# Side-chain swaps in a minibinder against Spo0A

The target was the C-terminal part of the sporulation initiation factor Spo0A from Ruminococcus.

Target sequence: MKQKIEVEIVKTLLNLGIAPNTKGYRYLRDSIFICVTSEEKNLSFNKDIYVRIAKEYNTSEASIERAVRHAIKTGWHRHNDDLAELIFMNTLQSTNDVPTNSVFIYTVAEWTRVNMKEKEENGSSD

Starting binder: DAELIAMGLRHIDTAASKRAVRAAFEDFFDNPSRETFRRLLKVLRENKVLFSPEQRTDFMRFNVRLYKAYQRAMAALAQ

Co-folded model of the target and the binder:
Amino acid sequence: MKQKIEVEIVKTLLNLGIAPNTKGYRYLRDSIFICVTSEEKNLSFNKDIYVRIAKEYNTSEASIERAVRHAIKTGWHRHNDDLAELIFMNTLQSTNDVPTNSVFIYTVAEWTRVNMKEKEENGSSD
Amino acid sequence: DAELIAMGLRHIDTAASKRAVRAAFEDFFDNPSRETFRRLLKVLRENKVLFSPEQRTDFMRFNVRLYKAYQRAMAALAQ
């Protein structure tokens, strides 16, 4: 289950134009994983996530925030297209605006969670 | 296709908005392409009512299924 969740997160990040093997990519992957596996839906959760990631990677929350921001902005201006529109259709008025770090992480986490539920329901007979 | 259209219309109240969304769905199903898909997305965004927390998961489920339908249509065209 956790391995399948990570695979889905990685697939989604790549499709959203997030450059693989960057600090921002790794921070996003782990942040979204925490959101998907956590039951809390609090807006302050980003602060808790960044504290955990900062400890794991032996770095500062400010460095994590900057790396995540850069990865999102860079990916958002590539050939981001149909998937970004669908993921953020109910969160952003326009995909011309780059989402904040928290909006990006929470929305992708919800997309991932729903995808995993869809696969679980369809794959239960496998 | 009918189930996906029904999901897309669930939270749209006006007849004009339902008509516009249904027409965009039919255009996509009849002429699958990136252009018709993107037009469908634009029409959906312009005609959707903002959600309660309960509706948020329902909208996300619709978005997931819509993306899978698009991927299936594009894969069929590549063959």

Every structure and binding outcome here comes from computation, not measurement.

## Helices 3 and 4 and the target's acidic residues

The p.Arg38Met plus p.Phe59Gln mutant was dropped, as it was predicted to bind worse than the starting design. On binder helix 3, Arg38 had formed a salt bridge with target Asp82, which neutral methionine could only rest against. On helix 4, Gln59 kept phenylalanine's contact with target Asn90 and added a hydrogen bond. The lost charge pair seemed the likelier cost, though neither swap was tested alone.

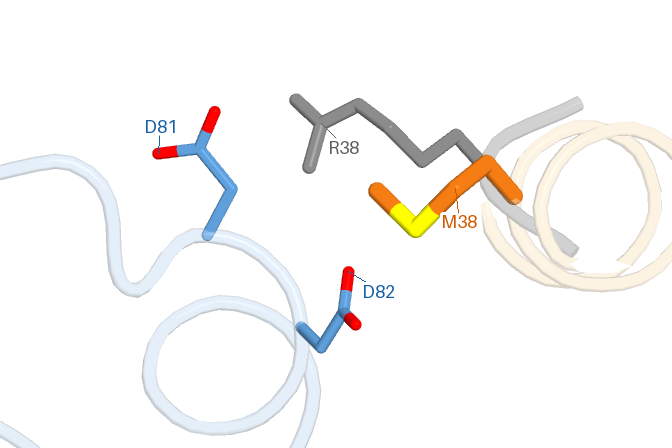
The p.Arg38Met swap near target Asp81 and Asp82, with the old side chain gray, the new one orange and target residues blue. The close-ups each come from a single predicted structure, whose polar contacts are dashed; the description keeps to bonds found in a majority of the models.

The p.Thr57Trp plus p.Val64Asp mutant lost predicted affinity and was set aside. Binder Val64, on helix 4, had nestled against target Trp111, Val114 and Asn115. Aspartate hydrogen-bonded to Asn115 but left Val114 and brought a negative charge near target Glu118, probably a poor match for this greasy patch with an acidic rim. Binder Trp57 exchanged threonine's hydrogen bond to target Glu110 for contact with target Arg113, Val114 and Lys117.

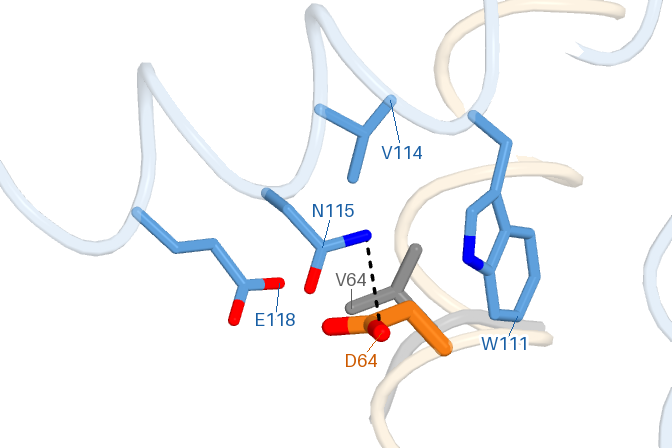
The p.Val64Asp swap among target Trp111, Val114, Asn115 and Glu118.

The p.Asp30Glu plus p.Thr57Ser mutant was classed as affinity-neutral in the prediction, so the starting design remained the running best. Binder position 30, on helix 2, had no lasting target contact with either side chain. Ser57 only grazed target Glu110, where threonine had made a hydrogen bond, suggesting that this bond contributed little.

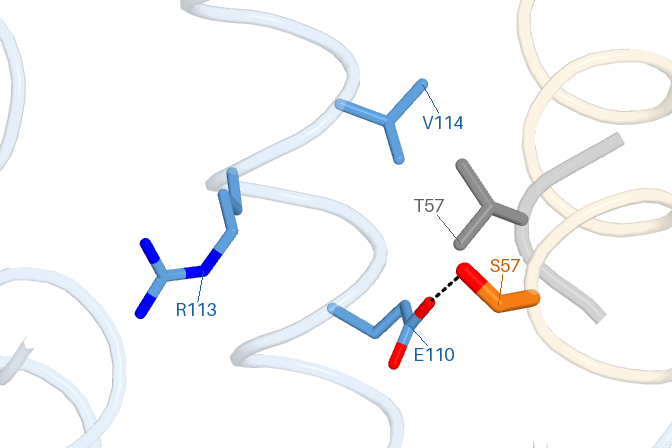
The p.Thr57Ser swap beside target Glu110, Arg113 and Val114.

The p.Arg61Lys plus p.Leu66His mutant was discarded for weaker predicted binding. Both swaps sat on binder helix 4. Lys61 still touched target Val114, but it lost arginine's salt bridge to target Glu118 and lay near the target's positive Lys117. Conserving a charge had not conserved its placement. Binder His66 met target Leu86 as leucine had, although its more polar ring may have suited that partner less.

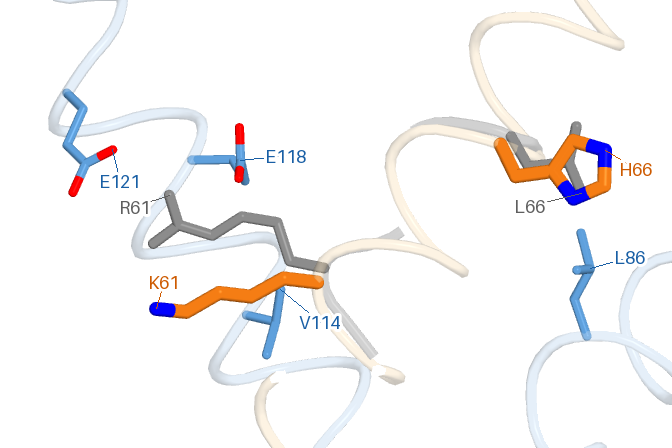
The p.Arg61Lys and p.Leu66His swaps with target Leu86, Val114 and Glu118.

The p.Ser17Gly plus p.Tyr67Trp mutant gained predicted affinity and became the running best. On binder helix 4, Tyr67 had covered target Leu83, Leu86 and Trp111, and the larger tryptophan also reached target Asp82. Elsewhere, binder Arg45 gained a hydrogen bond to the target's Leu92 backbone, and binder Lys48 met target Met89. Broader aromatic coverage was a plausible explanation, but position 17 on helix 2 could have acted indirectly despite having no stable target contact.

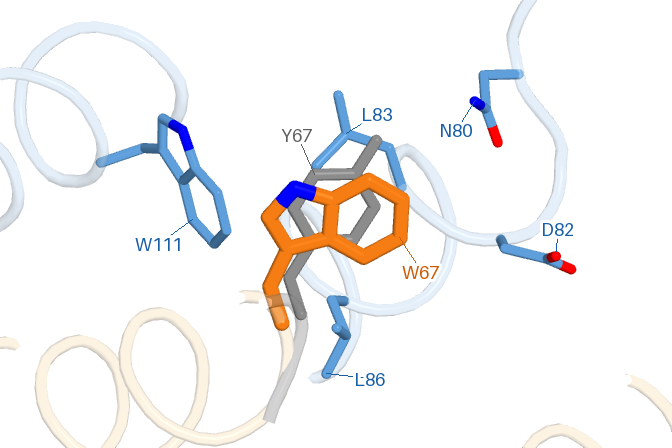
The p.Tyr67Trp swap against target Asp82, Leu83, Leu86 and Trp111.

The p.Met60Val plus p.Leu66Arg mutant was computed to be strongly affinity-reducing and was not kept. Both helix 4 positions retained their partners: target Glu110, Trp111 and Val114 for Val60, and target Leu86 for Arg66. Further away, binder Arg45 and Lys48 lost hydrogen bonds to the target backbone. Valine is shorter than methionine and less comfortable in a helix, while arginine put a charge beside a hydrophobic residue, so either could have hurt.

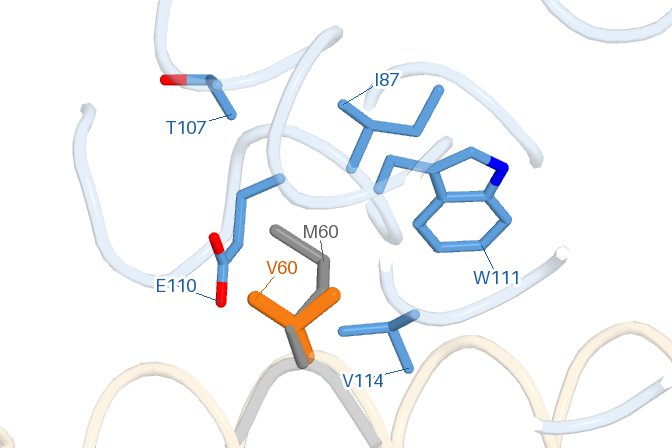
The p.Met60Val swap facing target Glu110, Trp111 and Val114.

## Around the target's Met89–Gln93 loop

The p.Arg56Val plus p.Phe59Trp mutant brought no predicted gain or loss, and the running best stood. On binder helix 4, Val56 settled against target Glu110, which arginine had only brushed. Trp59 lay against target Asn90 just as phenylalanine had, while binder Leu41 slipped off target Leu86. The bigger ring found no new partner.

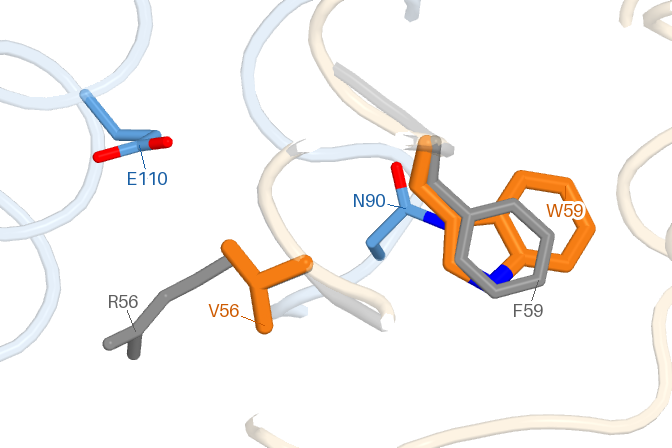
The p.Phe59Trp and p.Arg56Val swaps with target Asn90 and Glu110.

The p.Arg38Tyr plus p.Arg45His mutant lost modelled affinity and went no further. These helix 3 arginines had formed salt bridges with target Asp82 and Glu85, respectively. Tyr38 hardly reached Asp82, whereas His45 still hydrogen-bonded to Glu85 and to the target backbone at Leu92 and Gln93. Histidine is mostly uncharged at neutral pH, so the result suggested that hydrogen bonds could not replace the two charge pairs.

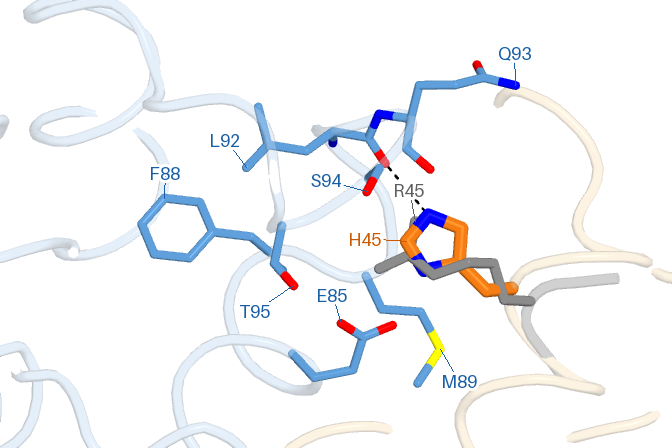
The p.Arg45His swap near target Glu85, Leu92 and Gln93.

The p.Lys48Tyr plus p.Phe51Asp mutant was predicted to be affinity-neutral and was not adopted. In the binder loop between helices 3 and 4, Tyr48 preserved lysine's packing and backbone hydrogen bond with target Met89 and also touched target Asn90. Asp51 gave up phenylalanine's contact with Asn90, and binder Asn63 lost its hydrogen bond there. Either the changes cancelled or these contacts mattered little.

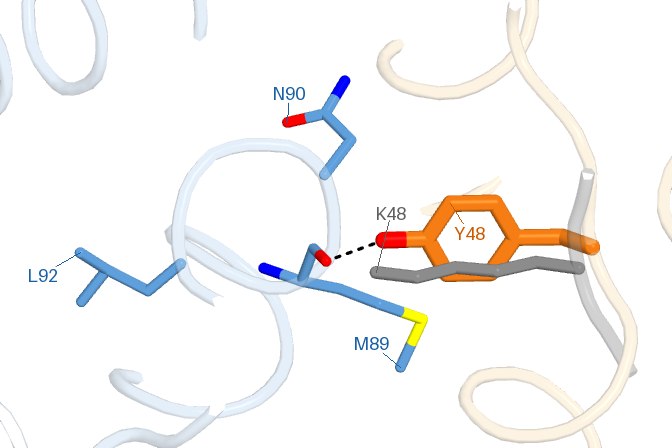
The p.Lys48Tyr swap beside target Met89, Asn90 and Leu92.

The p.Arg45Phe plus p.Arg65Asn mutant was one to drop, with poorer computed binding. Binder Phe45 leaned on target Met89 but could reproduce neither arginine's salt bridge to target Glu85 nor its hydrogen bonds to the Leu92 and Gln93 backbone. On helix 4, the short, neutral Asn65 lost the salt bridge to target Glu118. Each helix had surrendered a charge pair, and both losses may have counted.

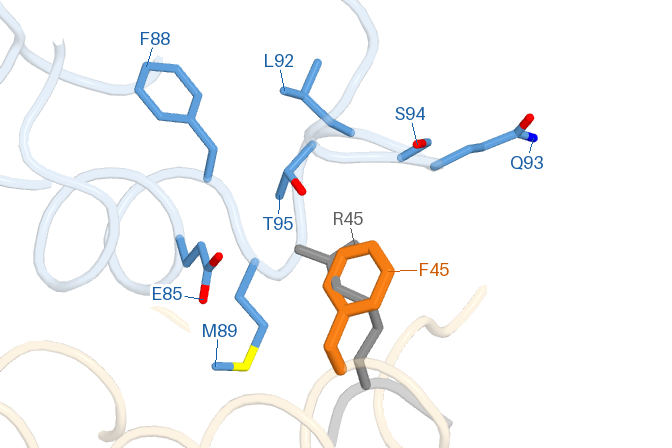
The p.Arg45Phe swap with target Glu85, Met89, Leu92 and Gln93.

The p.His11Phe plus p.Phe51Asp mutant roughly kept its predicted affinity, leaving the running best unchanged. Binder position 11, on helix 1, had no regular target partner before or after. Asp51 again let go of target Asn90, as did the hydrogen bond from binder Asn63, while binder Arg45 and Phe59 picked up target Met89. This second neutral result suggested that Phe51 was dispensable.

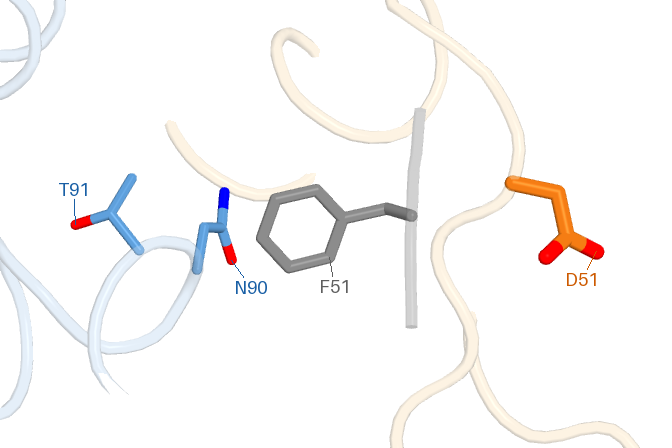
The p.Phe51Asp swap near target Asn90 and Thr91.

The p.His11Phe plus p.Leu50Val mutant was classed as affinity-enhancing in the prediction, and both swaps were carried forward. In the binder loop, Val50 rested on target Asn90, where leucine had made no consistent contact. Binder Lys48 also shifted its hydrogen bond from the target's Met89 backbone to Asn90. Phe11 remained off the interface and had just appeared in a neutral mutant, making valine the likelier contributor, though it was never tested alone.

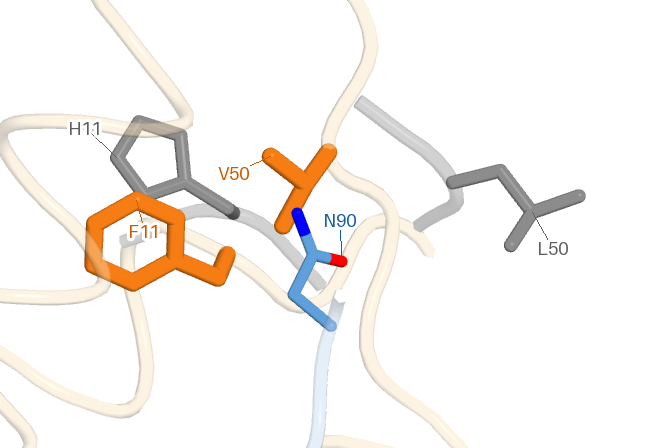
The p.Leu50Val and p.His11Phe swaps with target Asn90, the old binder overlaid on the new pose.

The p.Arg45Asp plus p.Met60Arg mutant was rejected, with much weaker binding predicted. Binder Asp45 kept only the contact with target Met89, losing the Glu85 salt bridge and the hydrogen bonds to the target loop. Binder Arg60 retained methionine's partners and added a hydrogen bond to the target's Ile87 backbone. Reversing a charge near Glu85 was probably costly, as partly burying one against target Trp111 and Val114 may have been.

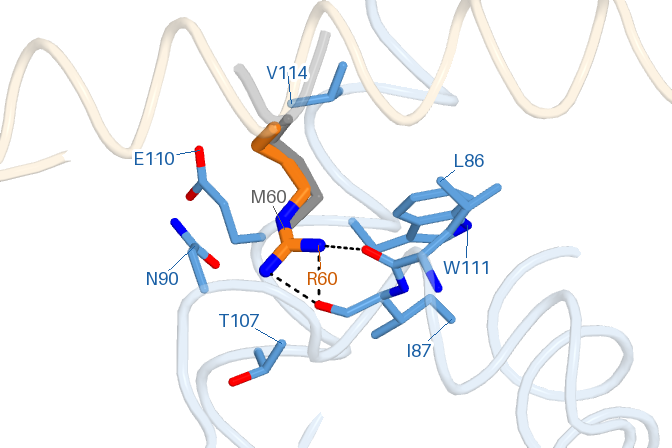
The p.Met60Arg swap among target Ile87, Glu110, Trp111 and Val114.

## The target's Asp82–Leu86 patch and the binder scaffold

The p.Arg34Gln plus p.Asn47His mutant gained modelled affinity and took over as the running best. On binder helix 3, Gln34 replaced a salt bridge to target Asp82 with a hydrogen bond, while position 47 still had no stable target contact. Binder Arg38 gained a salt bridge to target Asp81, and binder Phe37 and Leu41 closed onto target Leu86. Removing one of two neighbouring arginines may have let the helix seat better.

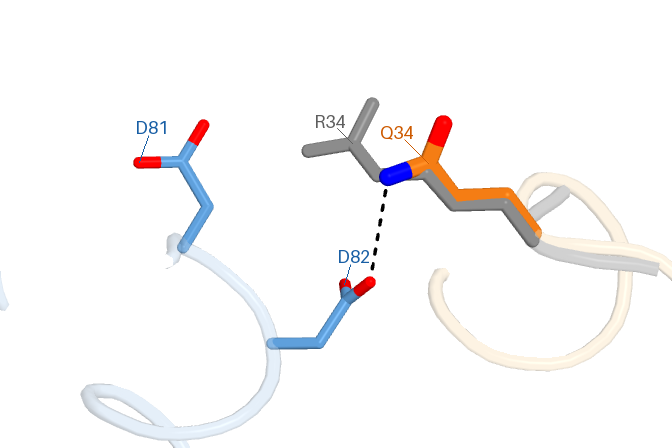
The p.Arg34Gln swap beside target Asp81 and Asp82.

The p.Leu41Phe plus p.Thr57Ser mutant came out as strongly affinity-reducing in the prediction and was abandoned. Binder Leu41, on helix 3, had fitted against target Glu85, Leu86 and Met89. Phenylalanine kept those partners and added Asp82. Binder position 57 only skimmed target Glu110 either way, and serine there had been tolerated earlier. That pointed to the ring, perhaps too bulky for the space despite its extra contact.

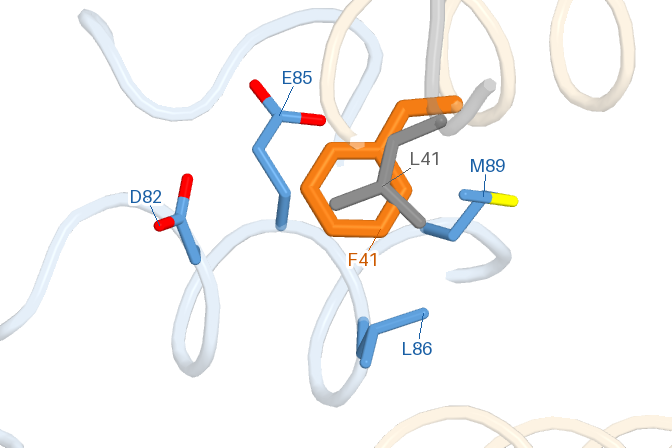
The p.Leu41Phe swap against target Asp82, Glu85, Leu86 and Met89.

The p.Leu41Pro plus p.Arg61Leu mutant was dropped, being expected to bind far worse. Binder Pro41 still touched target Glu85 and Leu86 but no longer Met89, while Leu61 kept arginine's contacts with target Val114 and Glu118. Binder Arg38 also lost its bridge to target Asp81. Proline lacks the backbone hydrogen that a helix relies on, so strain in helix 3 was a reasonable suspect.

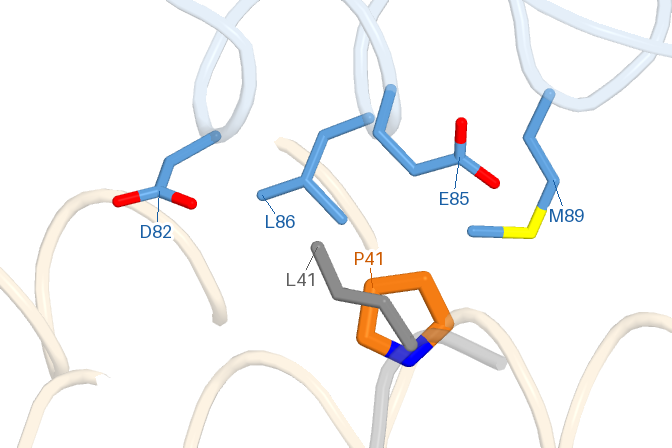
The p.Leu41Pro swap near target Glu85, Leu86 and Met89.

The p.Asp1Pro plus p.Phe25Leu mutant gained computed affinity and became the running best. Neither the binder's N-terminal residue nor position 25 on helix 2 engaged the target consistently, before or after. Binder Lys48 recovered its hydrogen bond to the target's Met89 backbone, while binder Arg38 lost its bridge to target Asp81. These contacts did not explain the improvement.

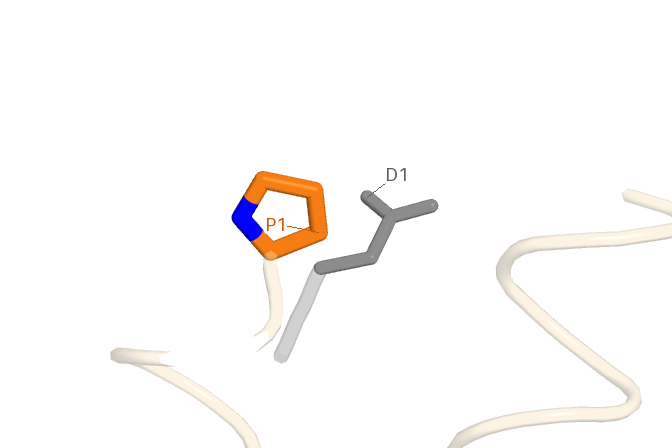
The p.Asp1Pro swap, with no target residue near enough to show.

The p.Phe37Leu plus p.Arg45Met mutant was predicted to be sharply affinity-reducing and was left behind. On binder helix 3, Leu37 held on to target Asp82 but lacked phenylalanine's reach to Leu86. Met45 touched only target Met89, giving up Glu85 and the backbone of Leu92 and Gln93. Lost hydrophobic cover and lost polar anchoring probably added up.

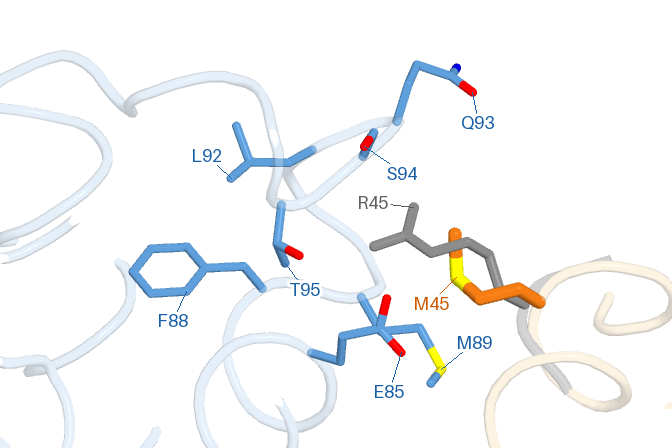
The p.Arg45Met swap with target Glu85, Met89, Leu92 and Gln93.

The p.Trp67Tyr plus p.Tyr70Lys mutant showed neither gain nor loss in predicted binding, so the running best stayed. On binder helix 4, the restored Tyr67 kept target Leu83, Leu86 and Trp111 but lost Asp82. Lys70 formed a salt bridge with that aspartate in place of tyrosine's hydrogen bond and packing. The new bridge may have offset the smaller ring, or tryptophan may never have added much.

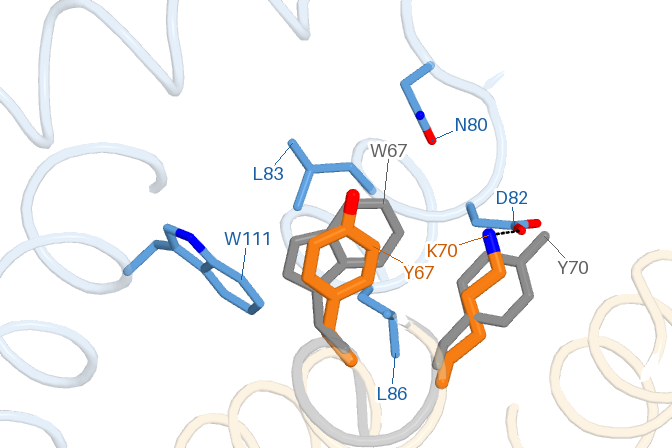
The p.Trp67Tyr and p.Tyr70Lys swaps with target Asp82, Leu83, Leu86 and Trp111.

## The interface as a whole

The best design carried p.Asp1Pro, p.His11Phe, p.Ser17Gly, p.Phe25Leu, p.Arg34Gln, p.Asn47His, p.Leu50Val and p.Tyr67Trp. It was predicted to bind far better than the start, with a confidently modelled interface.

Final binder: PAELIAMGLRFIDTAAGKRAVRAALEDFFDNPSQETFRRLLKVLREHKVVFSPEQRTDFMRFNVRLWKAYQRAMAALAQ

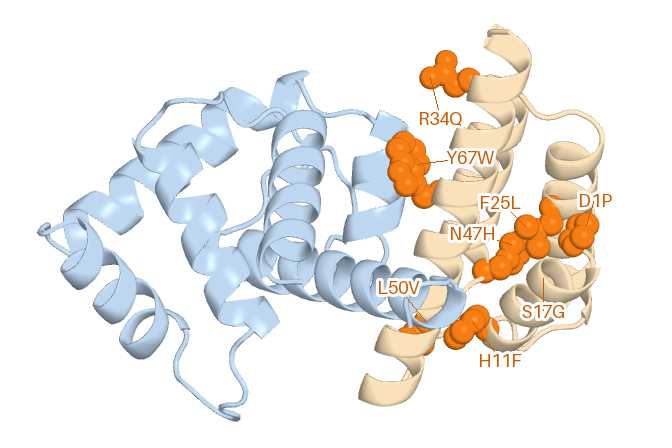
The final complex, with the target pale blue, the binder pale orange and side chains that differ from the start as orange spheres.

The predictions favored a hydrophobic centre on binder helices 3 and 4. Binder Phe37, Leu41 and an aromatic residue at 67 covered target Leu86, while binder Met60 and Val64 covered target Trp111 and Val114. In the binder loop, a compact valine at 50 appeared to suit target Asn90.

Around that centre, they favored well-placed positive charges: binder Arg38 at target Asp82, Arg65 at target Glu118, and Arg45 linking target Glu85 to the Leu92 and Gln93 backbone. Every mutant that replaced Arg45 fared worse, although each carried a second swap. Not every salt bridge was needed, since neutral glutamine served at binder position 34, and binder positions 48, 51 and 56 tolerated change.

With the caveat that all swaps came in pairs, the predictions argued against a ring or proline at binder position 41, an acid at 45 or 64, polar or charged residues at 66, and replacing Arg38, Met60 or Arg61. They favored snug nonpolar side chains on intact helices, bordered by arginines long enough to reach the target's acids.